Mutating a minibinder against pyridoxamine 5'-phosphate oxidase

The target is pyridoxamine 5'-phosphate oxidase from Methanospirillum, or possibly one domain of it.

Target sequence: MTQITEFFKPGTTVNIATIDDGLPRVRPFQFQFESDGKLFFCTAKTKDVYNQLTKNPAIEFVATSPEYVTMRVSGKVTFTDDKNLKEKILSGNELIKTIYQTSDNPVFTLFYLDHGSVKISTMTGEPDKYLTF

Starting binder, 94 residues: GILSMKKLSDNFYQLIIEDDNGNEFYVYVWKVNNEYMVYAEKIGDDDMTPYRAIVDDDDDDDDDIVTIELTKVNPVDVNVVDDDDTITVTFRLQ

Computed backbone of the complex, before any changes:
């Protein structure tokens, strides 16, 4: 988990791929934080991505560092409306607070990975590294 | 202008609104502690175009009339506001 959270800092934008009736879709998400071995994101229940993920929870996201280290993370997400986690996001993220305002917002929801596969690639000729969590 | 309004549950509404340029928005209105709250998102845009939606307390003596302001958010600094990016809509619930 430490290698992942050193690469994906809170507030970092990542592009998450989802499955929509067999078709790939991708859009940006802001990574919120790690808690208890879980990687958290948030969205609105009104968005297409919410419907996609409730039908098929499989995701993959990728980022490349300025040193050309690429980290690809895949797994299945779980949704939660836990009020304490919502309040943690709102207190720590001014942009998300501006958008959703309160933890009582009925469309505001969280999703997380608690298990996943990680592929780390570099431009050094070294073999790819594989992790799980 | 308002294109549609639907009551999803007690004190929870979904609207579709349109600005003067033809942009359409979902707007959600709900009540917490006798105060209206609002959330908005632009229809058919990417998920990274955030809007701040606030209730503008324009008339204290009519509980069913709601005025909202939608403002495009600067994701780098949410305190930077361009007044040209603000939409104001007034409507009666129900």

The target's site includes helical residues E94, L95, T98, I99 and Y100, the loop from Q101 to V107, and a patch formed by P28, A44, T46, K47 and D48. The binder meets it with strands and loops.

All structures and binding effects here are computed predictions, not measurements. Each design is compared with the parent sequence, the best one so far. Mutations are always in the binder.

Is the Y39->W/E41->D design a stronger or weaker binder than the parent sequence?

Result: Weaker, by prediction. In the parent's fourth strand, Y39 packs against the target's A44, I99, Y100 and V107, while E41 hydrogen-bonds to T46 and forms a salt bridge with K47. The mutant has no reliable placement. Tryptophan may be too bulky or aspartate too short, but the pair cannot tell us which.

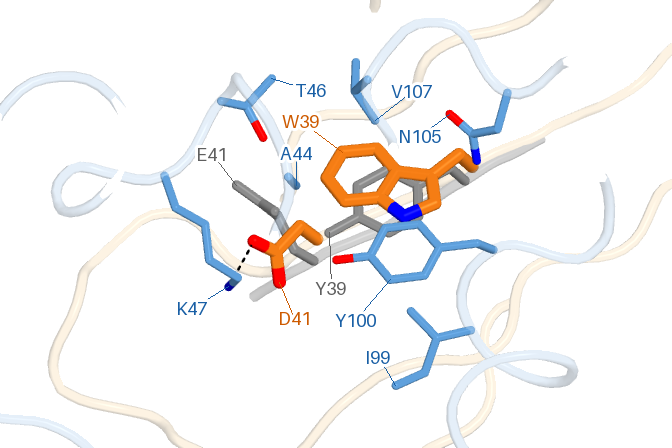
Y39->W/E41->D near the target's A44, T46, K47, I99, Y100 and V107, with old side chains gray, new ones orange and target residues blue. Here and below, any dashes link polar atoms that lie close in one sampled model; only those that persist from model to model count as bonds in the text.

Does R52->I hurt binding to the target?

Result: Yes, predicted binding suffers. R52, in the binder's fifth strand, lies against the target's T98, and with isoleucine the docking becomes uncertain. A branched, purely nonpolar side chain may be a poor partner for this partly polar spot.

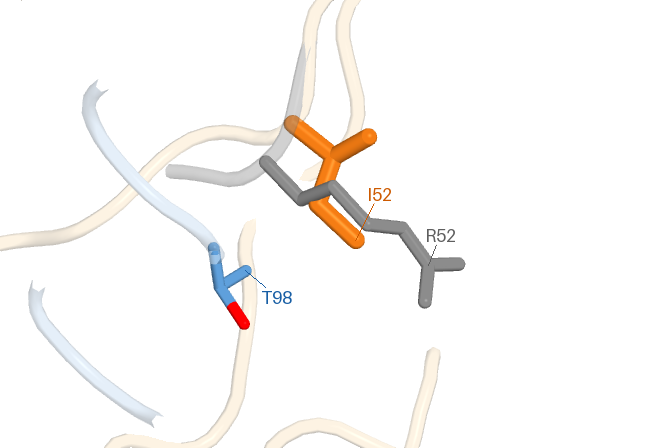
R52->I beside the target's T98.

Is A53->N a mutation we would regret ordering?

Result: Not really; expected binding is about unchanged. The backbone hydrogen bond from this strand position to the target's Q101 gives way to packing against Q101, and binder M37 picks up the target's T102. These gains may offset the loss.

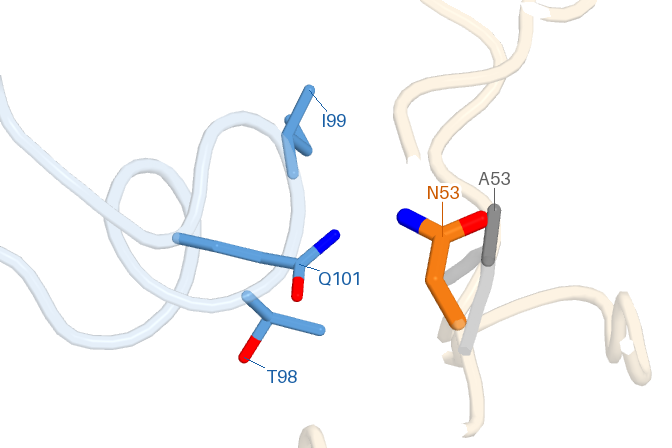
A53->N with the target's T98, I99 and Q101.

Is the E41->H/G44->N design a better binder than the parent sequence?

Result: No, they are predicted to be on par. H41 keeps the hydrogen bond to the target's T46 and packs against T46 and K47, so the salt bridge appears replaceable. Binder loop position 44 makes no lasting contact with either side chain.

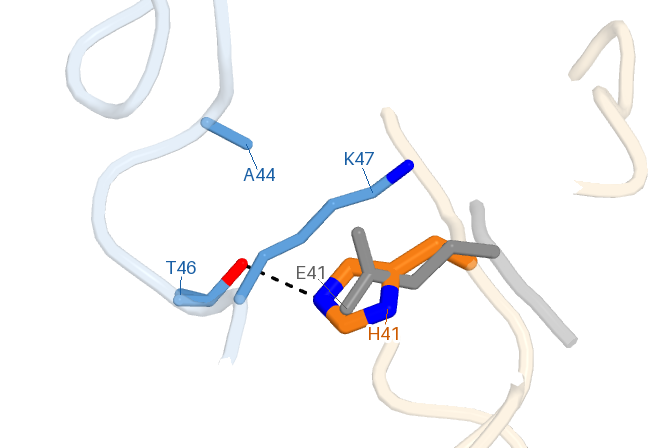
E41->H with the target's A44, T46 and K47.

How would you describe the impact of W30->Y on binding?

Result: Positive, according to the prediction. From the binder's third strand, tyrosine keeps tryptophan's contacts with the target's N105 and P106 and adds T102, although binder V38 loses its backbone hydrogen bond to Q101. The smaller ring, with its hydroxyl, may fit this polar loop better. W30->Y joins the parent sequence.

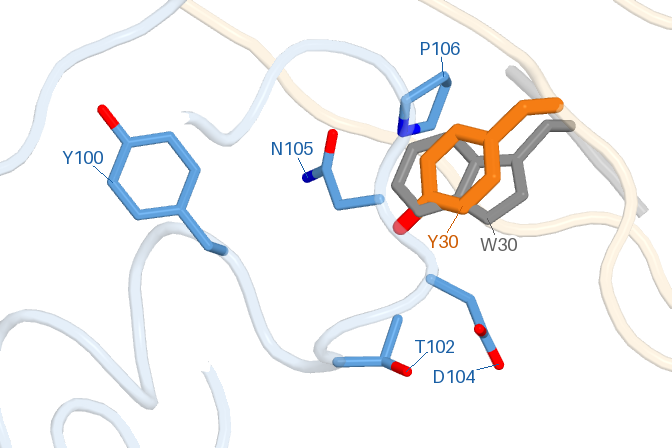
W30->Y with the target's T102, N105 and P106.

Does V78->I make a stronger or weaker binder?

Result: Neither; it is computed to be about level with the parent. In this binder loop, valine touches the target's E94, L95 and T98, whereas isoleucine touches only E94 and L95. The extra carbon seems tolerated but adds nothing.

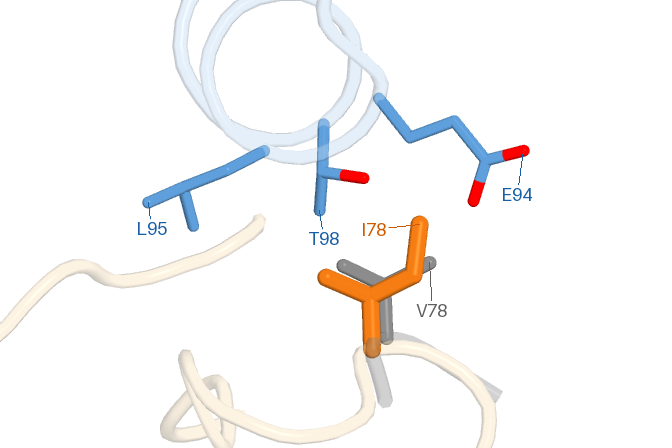
V78->I against the target's E94, L95 and T98.

Before M48->K/P50->R goes on the order sheet, does it hurt binding?

Result: Yes, predicted binding suffers greatly. In the parent, loop residue M48 rests on the target's P28, and P50 on L95 and I99. The mutant finds no convincing arrangement. Placing positive charges against these nonpolar surfaces is a likely cause, though either mutation could be responsible.

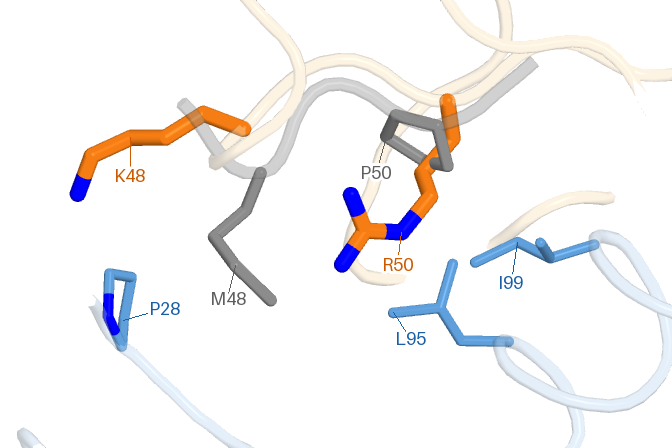
M48->K/P50->R laid onto the earlier design's pose, near the target's P28, L95 and I99.

Would we regret ordering F12->Y/Y36->W?

Result: No, it improves predicted binding. In the binder's second strand, Y12 keeps phenylalanine's contact with the target's P106 but loses V107. Strand position 36 has no persistent contact before or after, and binder V38 regains its backbone hydrogen bond to Q101. That bond may help, but neither mutation can be credited alone. Both enter the parent sequence.

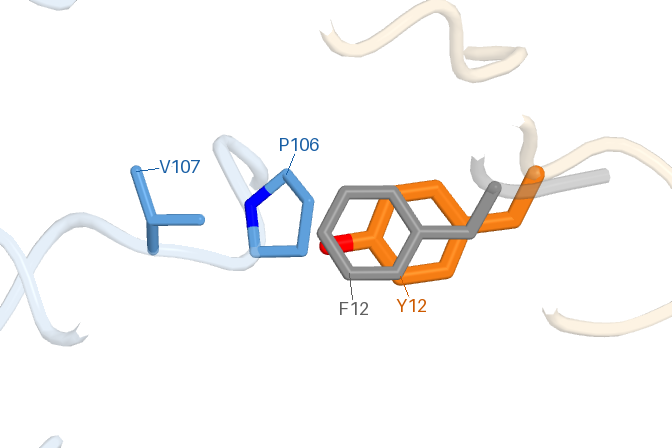
F12->Y with the target's P106 and V107.

Does A53->L/V78->H give a better binder than the parent sequence?

Result: No, a far poorer one is predicted. The parent's A53 bonds through its backbone to the target's Q101, and V78 packs on E94 and L95, but the mutant cannot be placed with confidence. Leucine may crowd the backbone pairing, or polar histidine may sit badly on L95.

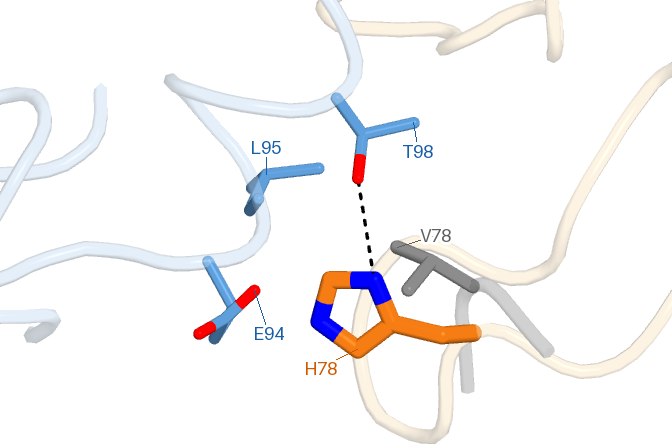
V78->H near the target's E94, L95 and T98.

What impact does Y28->V have on binding?

Result: Most likely positive, as modelled. Y28, in the binder's third strand, packs against the target's T46, while valine only grazes P106 and V107. These contacts do not explain the gain, though valine generally suits strands. Y28->V is carried forward.

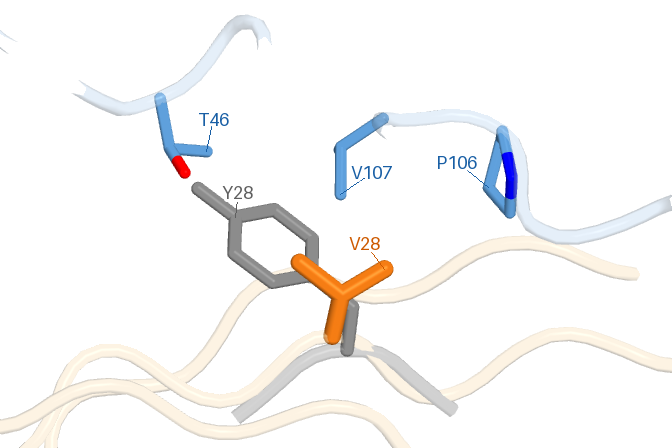
Y28->V with the target's T46, P106 and V107.

Is Y30->R/P50->V stronger or weaker than the parent sequence?

Result: Much weaker, by prediction, with no dependable docked structure. The mutations remove both the ring lying on the target's T102, N105 and P106 and the proline on L95 and I99. Valine is still nonpolar but lacks proline's hold on the loop's shape, and flexible arginine may be a poor substitute for a ring. Either could matter.

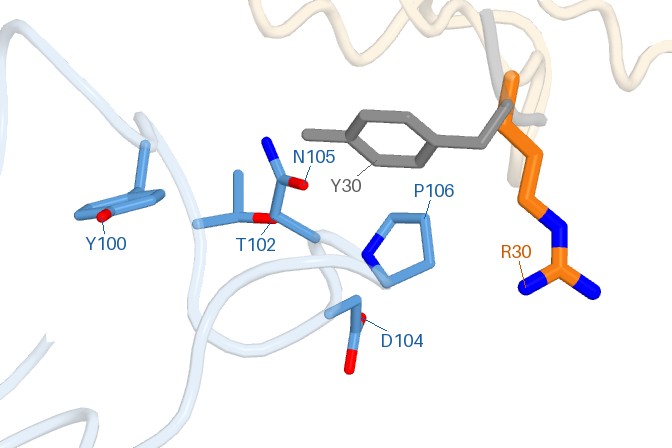
Y30->R near the target's T102, N105 and P106.

Does A53->Y/V73->S harm binding to the target?

Result: Yes, the computed loss is large, and the binder shifts position. Position 53 loses its backbone hydrogen bond to the target's Q101, loop position 73 leaves T98, and V78 comes away from E94, L95 and T98. Binder Y26 gains a contact with T46. Tyrosine's bulk or serine's smaller surface may loosen the grip on the helix.

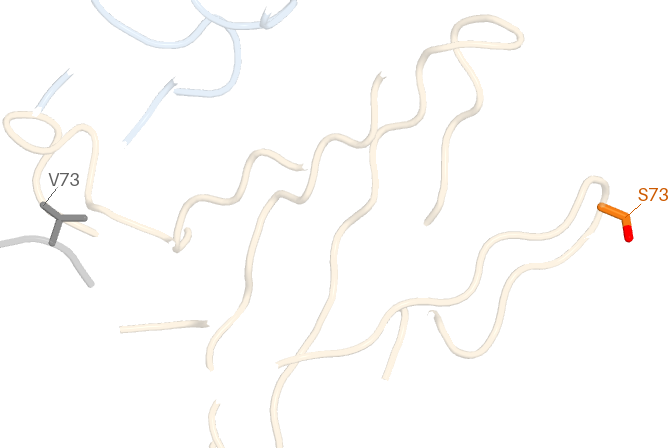
V73->S, with the old binder laid onto the new pose and no target residue close enough to draw.

Is V32->S something we would regret ordering?

Result: Not really; predicted binding holds about steady. Serine, in the third strand, keeps valine's contact with the target's D104 and adds a hydrogen bond to it. Binder Y30 trades packing on T102 for a hydrogen bond and reaches D104, while V28 settles on P106. The new bonds may only repay the cost of displacing water.

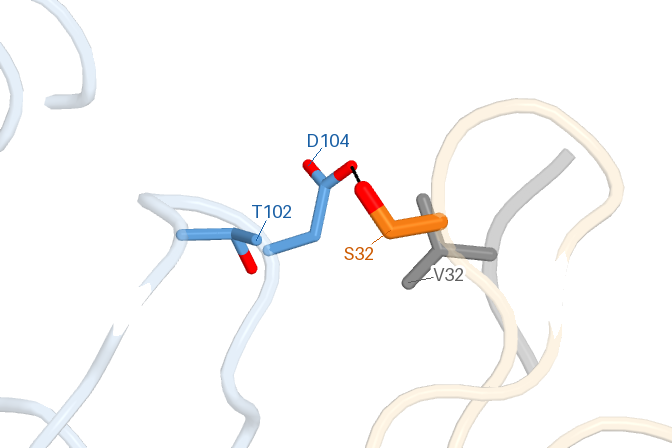
V32->S with the target's T102 and D104.

Is the Y26->V/R52->H design a better binder than the parent sequence?

Result: Yes, it is predicted to be better. In the third strand, V26 packs on the target's T46, where tyrosine had no stable contact. H52 keeps arginine's packing on T98, hydrogen-bonds to that residue's backbone and reaches Q101, and binder M37 gains T102. Histidine offers a polar group that isoleucine lacked, but V26 could equally explain the gain. Both join the parent sequence.

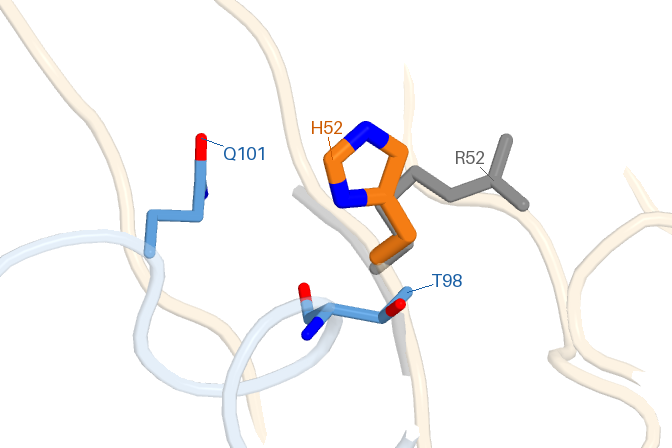
R52->H with the target's T98 and Q101.

How does Q14->E affect binding?

Result: Negligibly, the prediction suggests. Both side chains only brush the target's T46 from the binder's second strand, so the added charge probably has little to act on. Binder D47 gains packing against the target's K47, without evident benefit.

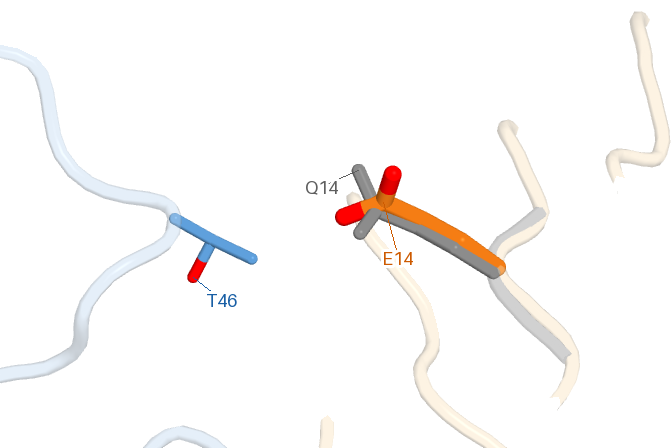
Q14->E near the target's T46.

Is V73->Q/V78->P stronger or weaker than the parent sequence?

Result: Far weaker, as computed. Q73 still touches the target's T98, but P78 loses valine's hold on E94, L95 and T98. Binder M37 also leaves T102, and H52 leaves Q101. Proline may reshape the loop, although glutamine's share is unknown.

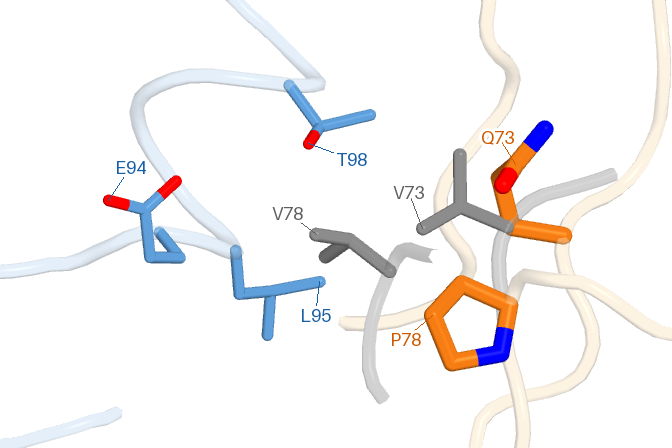
V73->Q/V78->P with the target's E94, L95 and T98.

The best design carries F12->Y/Y26->V/Y28->V/W30->Y/Y36->W/R52->H. It is predicted to bind far better than the start, with a confidently modelled interface.

Final sequence: GILSMKKLSDNYYQLIIEDDNGNEFVVVVYKVNNEWMVYAEKIGDDDMTPYHAIVDDDDDDDDDIVTIELTKVNPVDVNVVDDDDTITVTFRLQ

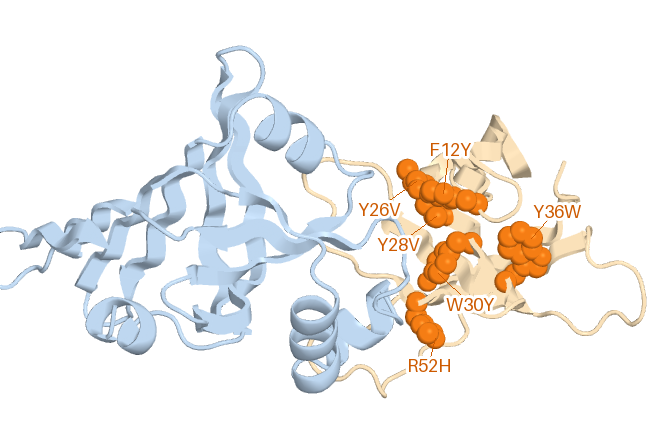
The whole final complex, with the target pale blue, the binder pale orange and side chains that differ from the start as orange spheres.

Against the target's helix, the predictions favor nonpolar binder side chains: P50 on L95 and I99, V73 on T98, P75 on L95, and valine or isoleucine at 78. Nearby, M48 covers P28 and Y39 contacts A44, I99, Y100 and V107. Along the target's following loop, they favor backbone hydrogen bonds from V38 and A53 to Q101, tyrosine at 30 and an aromatic ring at 12. Around the target's T46, glutamate or histidine serves at 41, and the best design has valines at 26 and 28. Position 52 appears to need a polar side chain, histidine in the best design.

The predictions argue against isoleucine at 52. They also counsel caution with charges at 30, 48 or 50, replacing P50, leucine or tyrosine at 53, polar residues at 73, histidine or proline at 78, and Y39->W/E41->D, though all of these were tried only in pairs.